# Substitutions at a nanobody interface with YojE

The target was YojE, a protein from Bacillaceae, and the sequence used may represent one domain of it. The site combined stretches of loop with neighbouring helices, and the binder was a nanobody of 112 residues. All structures and changes in binding described here came from computational prediction, and none was measured in the lab.

Target sequence: MAGSFDEILEAYRQVWKNRPLLDKGKSPEEILKEAIMRELEDRNSHPRVRKSIPEKYLFATSRIIESDLSSSEKVVLIQLHIELASQLKNGTDAQG

Starting nanobody: EVQLVESGGGLVQAGGSLRLSCVASGIDVEDADLAWYRQPPGNERDWVATIEGDVTIYADSVKGRFTVSRDNAKNTLYLQMNSLEPEDTATYYCWDFDRNIWGQGTLVTVSS

Folding the sequences together gives this model.
């Protein structure tokens, strides 16, 4: 599964279509990973109403599957979501 | 729970103006990537505008007529609609990209 983060970020933008995902001096990798992490952690919700990482993962990956992206683009994005969700879970398990 | 509640819709004559509100709870509009969509009667939902940080982007059909803004003190997103046309008749929804939630919508009817 080859692809630069420039290409992966552009595919991710197509999932949203009308969301700029501004670069603000960040690399494509930073933009993409921060957007995914923010969604998976439900960071913009107030703490008392945050949804769990597994629930957010389900919503995020479902959106990718339902998009018009190619199969290879879908696989790359879903793999990244799995990797980032696993990092969040491992960080929690390491403390616990 | 996170909620988005739209209001301000109504009947207006062509050429008129209307301001819609989307009051949020459970999130801060200042930090959120938010959008307005509209659903004309019998049609699919169409994108109208997006706000991310200080940047707004608009669908071509509304550029120059519609303006999105925030009032962080009231945790409210606004859509100022000027020079309304009958084609703007729709139920208008606000949308939070990260939470995949819609408001209930507010109906705007523009009479000719």

Numbering runs sequentially along each chain rather than following an antibody scheme. In the starting model, the binder's first recognition loop, CDR1, lay along target N44, S45 and H46. CDR2 covered the target loop from N18 to L22, while CDR3 reached target W16, R19, D42 and K56. Each step began from the best design so far, and its substitutions were carried forward only if computed binding improved.

## CDR1 and the edges of the site

In step 1, G26H+D28Y+A32H+N100W was predicted to weaken binding. Binder G26 and D28 had hydrogen-bonded to target H46, while binder A32 and N100 only grazed target N44 and R63, respectively. The bulkier variant could not be placed reliably, so no single cause could be identified.

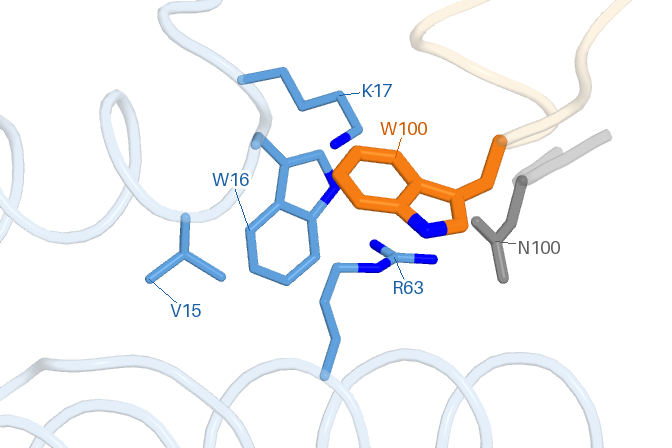
N100W near target V15, W16, K17 and R63, with the old side chain in gray, the new one in orange and target residues in blue. Each close-up shows one of several predicted models, with close polar atoms joined by dashes; a bond that most other predictions lack is treated as absent in the text.

With A32S alone in step 2, computed binding went up. The alanine had only brushed target N44, whereas the serine hydrogen-bonded to it, and binder D28 gained a backbone hydrogen bond to the same residue. A small hydroxyl probably suited this polar spot, and the serine was carried forward.

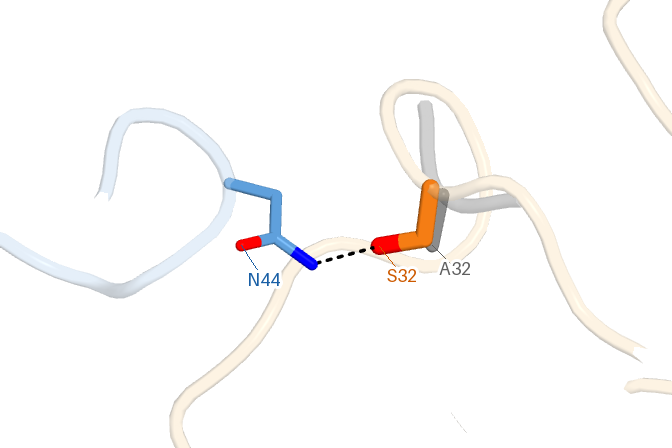
A32S beside target N44.

Step 3, I27T+V55P, was predicted to impair binding severely. Binder I27 had rested against target N44 and S45, and binder V55 against target L22. No dependable pose emerged, perhaps because threonine offered less nonpolar surface or because proline distorted CDR2.

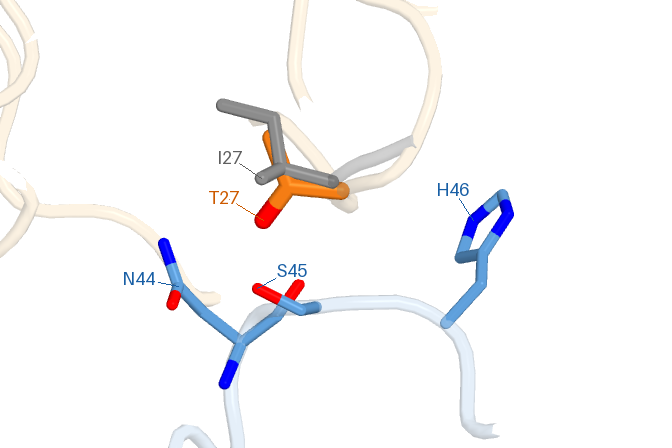
I27T laid onto the earlier design's pose, near target N44, S45 and H46.

G26Y+N100D, in step 4, was predicted to strengthen binding and was kept. The tyrosine preserved the backbone hydrogen bond to target H46 and added packing against target H46 and V49, which glycine had no side chain to provide. Binder D100 met target F59. Either gain may have outweighed losses such as the hydrogen bond from binder D28 to target H46.

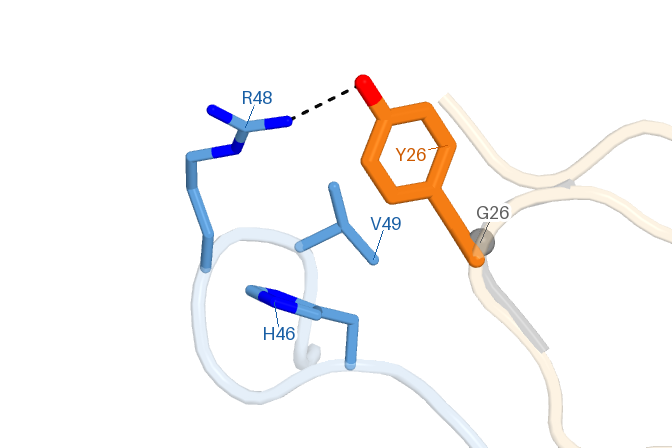
G26Y with target H46, R48 and V49.

## The charged centre and its flanking loops

Computed binding fell sharply with D96L+R99T in step 5. The leucine touched target N44 where the aspartate had hydrogen-bonded to it. The threonine made a backbone hydrogen bond to target R63 but gave up the arginine's salt bridge to target D42 and its hydrogen bond to target N44. Those polar losses, along with reduced CDR1 packing, plausibly explained the drop.

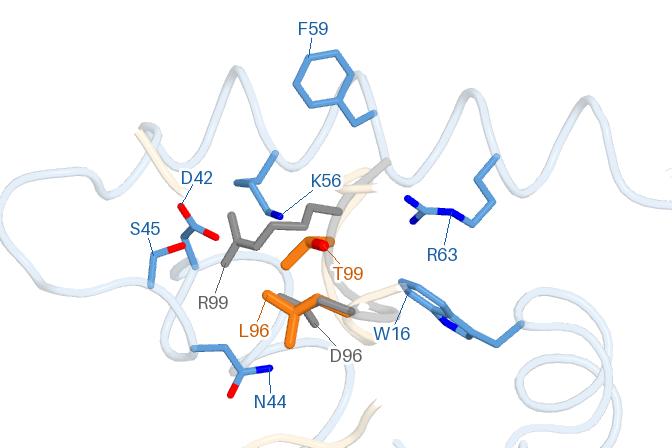
R99T and D96L, with target residues including D42, N44 and R63.

Step 6 introduced I27V+S32M+T50I, which was predicted to diminish binding greatly. It shortened a side chain lying against target N44 and S45, and replaced binder S32 and T50, hydrogen-bond partners of target N44 and the target N18 backbone. Nonpolar side chains cannot make such bonds, though without a trustworthy pose that explanation remained tentative.

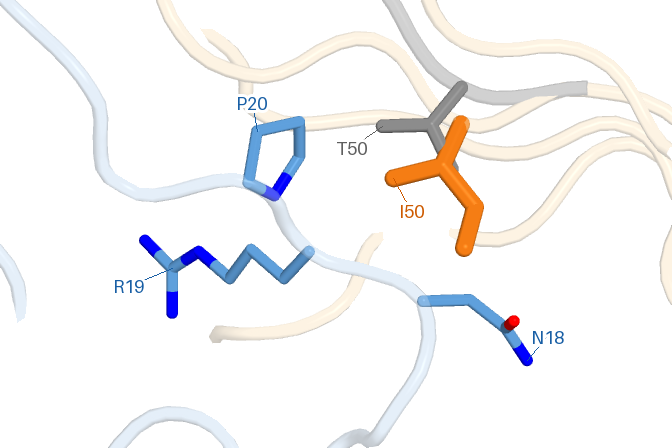
T50I overlaid on the earlier design's pose, beside target N18, R19 and P20.

For D33G+T50N+V55I+D98N in step 7, computed binding went down steeply, and the model found no convincing placement. Binder D33 and D98 had each formed salt bridges with target R19 and R38, while binder T50 and V55 touched target P20. Removing both acids may have left the arginines poorly compensated.

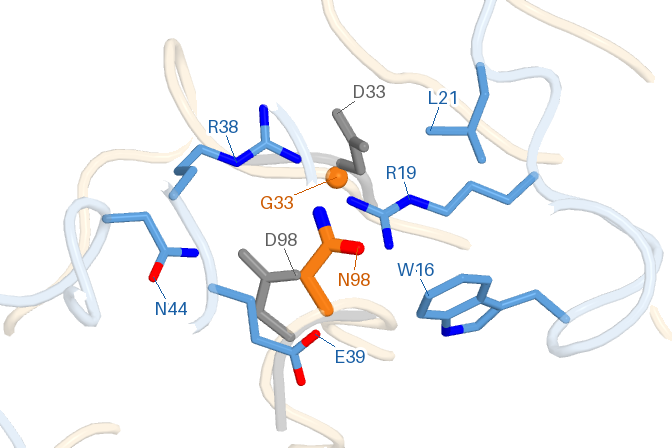
D98N and D33G on the earlier design's pose, near target R19, R38 and E39.

D31Y+D33E+D98N was predicted to boost binding in step 8 and gave the new best design so far. Binder E33 kept the salt bridge to target R19, and binder E52 picked up target R38. Binder N98 hydrogen-bonded to target D42, N44 and K56, while binder Y31 made little contact. A neutral amide at 98 may have relieved repulsion from target E39 while other acids still served the arginines.

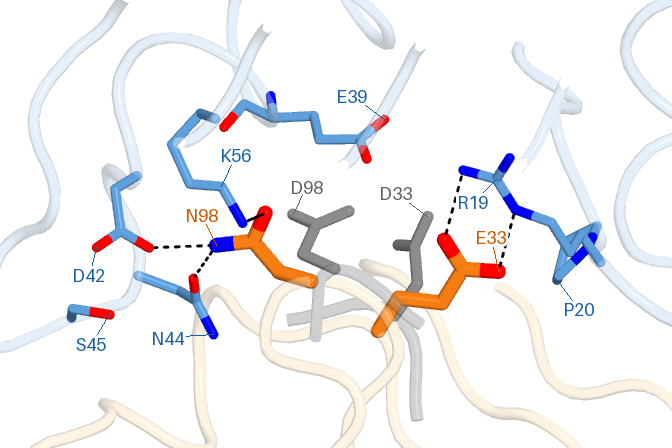
D98N and D33E among target R19, E39, D42, N44 and K56.

On its own, N98I in step 9 was predicted to weaken binding markedly. The isoleucine settled against target W16 and E39, but the hydrogen bonds to target D42, N44 and K56 disappeared. In this background, the new packing apparently could not repay that loss.

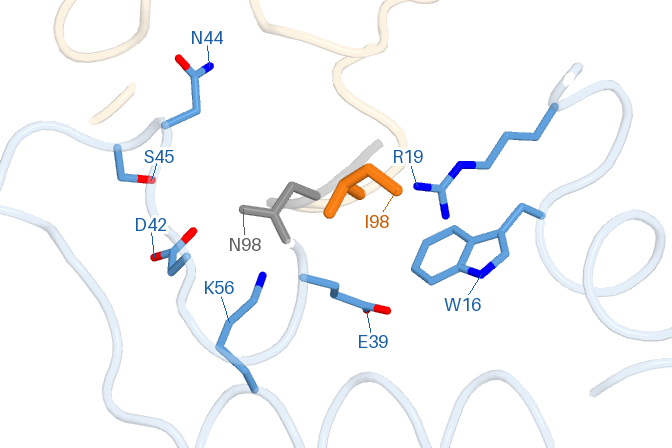
N98I with target W16, E39, D42, N44 and K56.

Step 10, Y26R+E52D+F97G+R99T, sent computed binding far down. The nanobody adopted a different pose, without the aromatic contacts of binder Y26 around target H46 or of binder F97 with target W16 and R19. The salt bridges from binder E52 to target R38 and from binder R99 to target D42 also went. Probably too many anchors had been removed together.

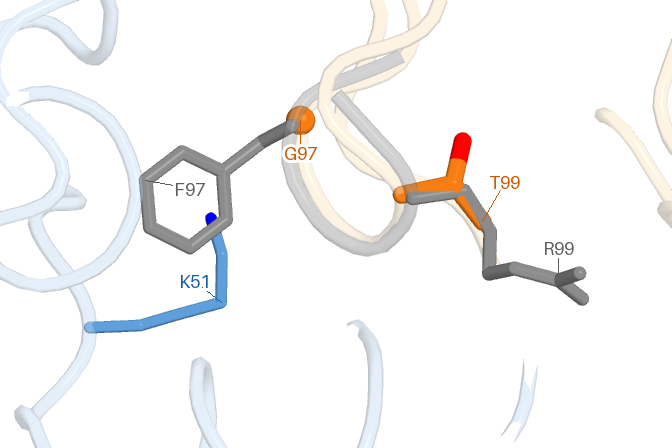
R99T and F97G near target K51, with the old binder laid onto the new pose.

## The target's N44 loop and W16 patch

In step 11, D28F+Y31D+S32A+N98I was predicted to improve binding, and the whole set was retained. Binder F28 kept the backbone hydrogen bond to target N44 and spread across target N44, S45 and H46. Binder A32 lost the serine's bond to target N44, but binder D31 gained one through its backbone. Binder I98 again met target W16 and E39, now with a backbone hydrogen bond to target R63. Since N98I alone had fared badly, the CDR1 changes seem to have compensated for it or altered how it fitted.

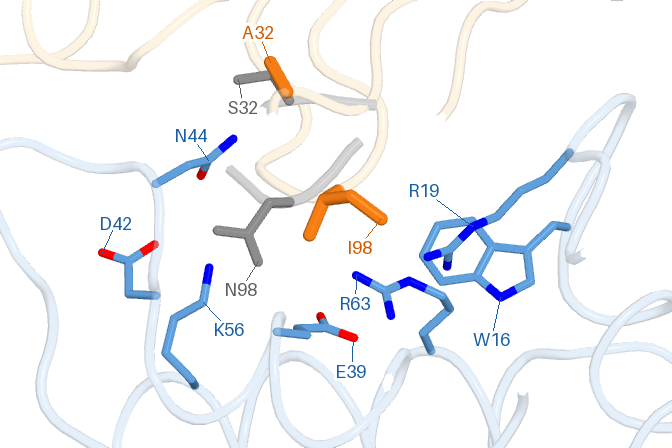
N98I and S32A, with target residues including W16, E39, N44 and R63.

Y26R+F28W+R99D+D100Q, in step 12, was predicted to impair binding substantially. The pose shifted, although the backbone bonds from binder positions 26 and 28 survived. Binder R26 no longer lay against target H46, and binder Q100 found no stable partner. Reversing the charge at binder position 99 removed the salt bridge to target D42, a likely contributor.

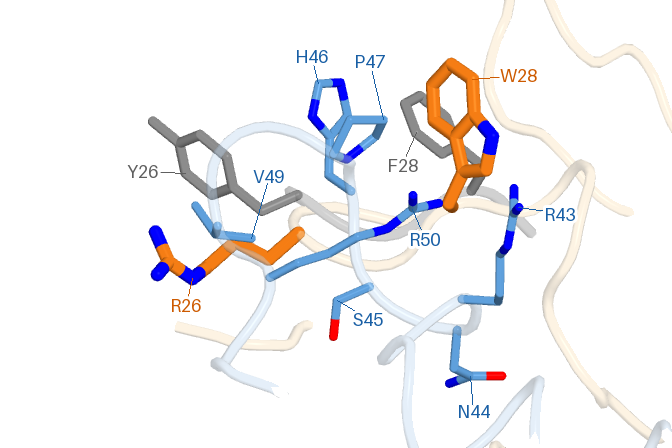
F28W and Y26R along target N44, S45, H46, P47 and V49.

Computed binding dropped heavily with Y26G+F28D+I98D in step 13, and no reliable pose remained. These reversions stripped away the rings covering target H46 and its neighbours, and returned an acid to a position that had faced target E39. Both effects may have mattered.

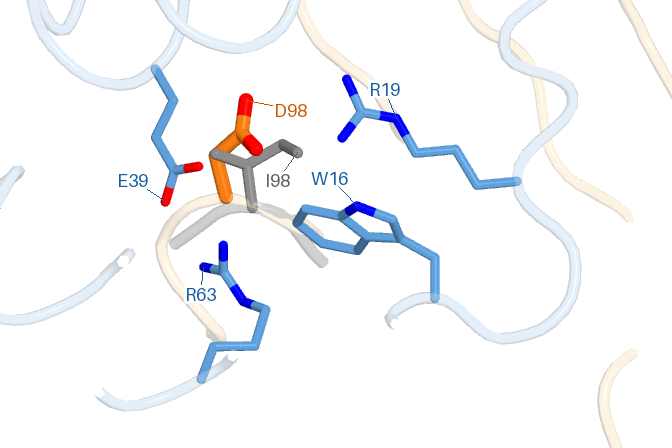
I98D superposed on the earlier design's pose, near target W16, R19, E39 and R63.

Step 14 changed only A32P and was predicted to diminish binding severely. The alanine had scarcely touched target N44, so lost contacts did not explain why the variant could not be placed with confidence. Proline restricts the backbone and lacks an amide hydrogen, and may have reshaped CDR1.

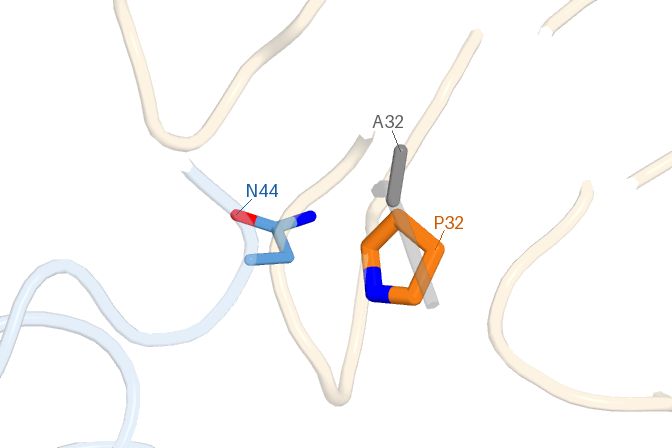
A32P laid onto the earlier design's pose, beside target N44.

## Around target R19, R38 and E39

With Y26L+I27Y+E33D+I98D in step 15, computed binding went down. Binder L26 and Y27 preserved their predecessors' contacts, but the shorter D33 bridged to target R19 without reaching target R38. Binder D98 gained a salt bridge to target R19, yet lost contact with target W16 and sat against the acidic target E39. The contacts thus pointed toward the aspartates, without isolating either.

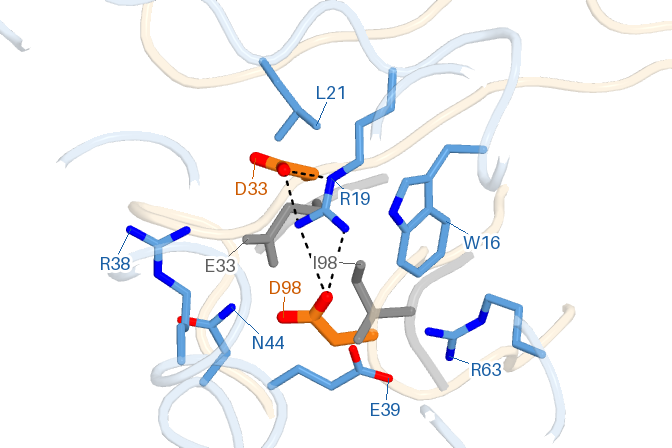
I98D and E33D with target W16, R19, R38 and E39.

V55I+F97V+I98L was predicted to weaken binding greatly in step 16. Binder I55 still covered target P20 and L22, but neither V97 nor L98 of the binder retained the contact with target W16. Binder E33 and E52 also lost salt bridges. Shape, as well as hydrophobicity, appeared to matter in CDR3.

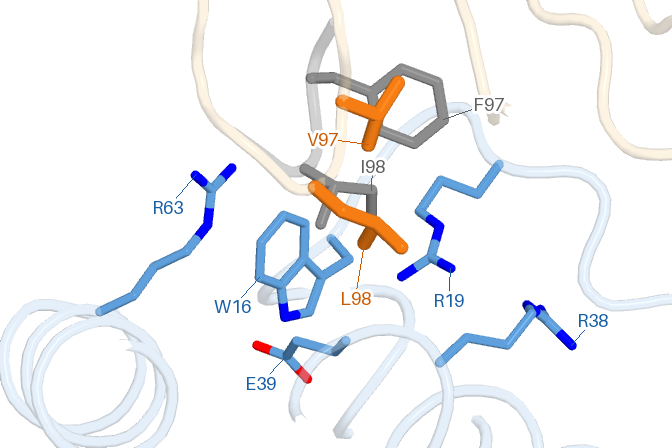
I98L and F97V near target W16, R19 and E39.

Step 17, D31G+E33R+D100P, brought a large fall in computed binding and left the pose unresolved. Binder E33 had paired with target R19 and R38, which would be expected to repel an arginine. Glycine and proline might also have disturbed the backbone where binder D31 had bonded to target N44 and binder D100 had skimmed target F59.

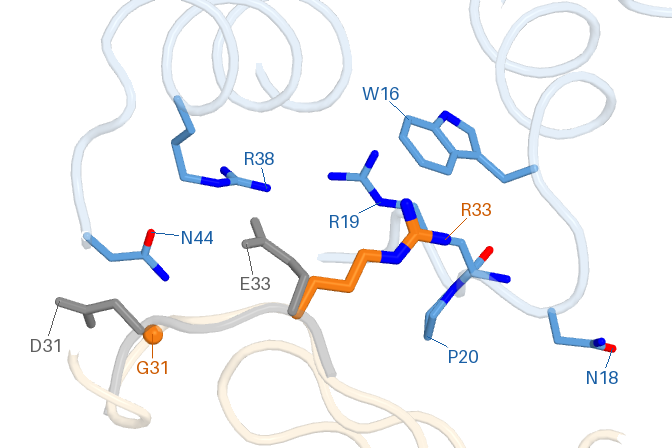
E33R and D31G on the earlier design's pose, with target R19, R38 and N44.

The single substitution E52M in step 18 was predicted to impair binding sharply, with no credible pose. The glutamate had formed salt bridges with target R19 and R38 and a hydrogen bond to the backbone of target L21. Methionine has similar reach but no charge, suggesting that the carboxylate was what counted.

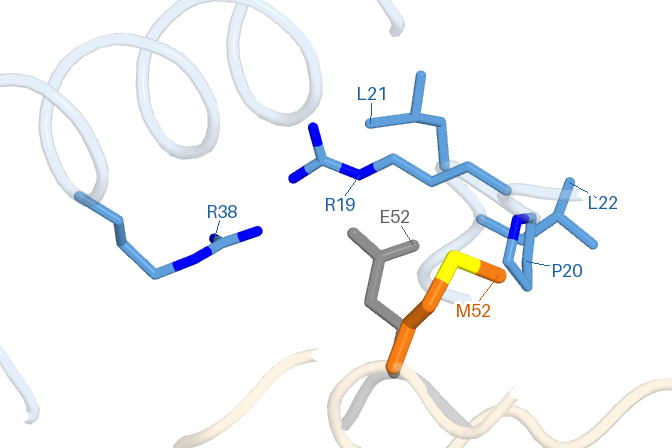
E52M overlaid on the earlier design's pose, near target R19, P20, L21 and R38.

In step 19, I98D alone drove computed binding far down, and the nanobody had no well-defined placement. The isoleucine had lain against target W16 and E39. Aspartate would offer the tryptophan little nonpolar surface and probably repel the glutamate, although earlier designs had held a pose with it.

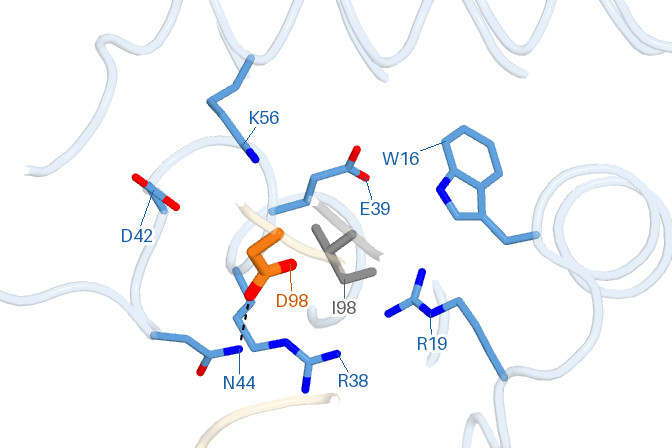
I98D among target W16, R19, R38 and E39.

## What the predictions favored at this site

The best design overall came from step 11, and its predicted binding was far stronger than that of the start, with a confidently modelled interface. It carried G26Y+D28F+D33E+D98I+N100D, binder positions 31 and 32 having returned to their original residues.

Final nanobody: EVQLVESGGGLVQAGGSLRLSCVASYIFVEDAELAWYRQPPGNERDWVATIEGDVTIYADSVKGRFTVSRDNAKNTLYLQMNSLEPEDTATYYCWDFIRDIWGQGTLVTVSS

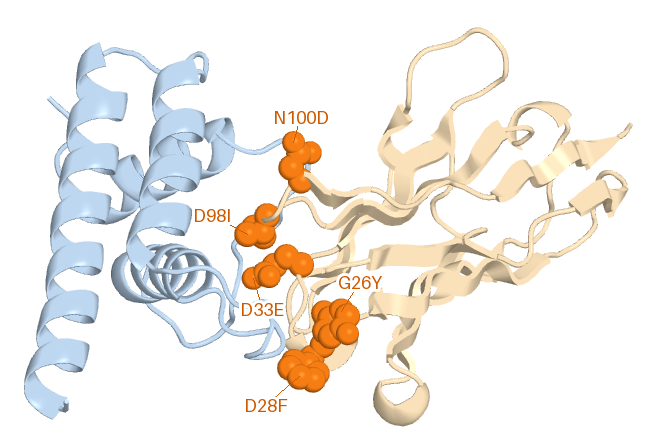
The whole final complex, with the target in pale blue, the binder in pale orange and side chains that differ from the start as orange spheres.

Along target N44 to V49, the predictions favored a CDR1 held by backbone hydrogen bonds, with aromatic side chains at binder positions 26 and 28 flanking I27, although neither ring was tested alone. Binder position 32 did best as a small alanine or serine. Target R19 and R38 favored acids at binder positions 33 and 52, with the clearest evidence for E52, while binder W47, T50, V55 and I57 covered the adjoining target loop.

In CDR3, the preferred arrangement put binder F97 against target W16 and R19, and binder R99 opposite target D42. Binder position 98 depended on context: asparagine did better than isoleucine before the CDR1 changes of step 11, yet isoleucine served in the best design. The predictions argued against returning an acid to that position, putting proline at 32 or neutralizing 52. Less directly, they also disfavored shrinking binder F97 and removing or reversing the charges at binder positions 33 and 99.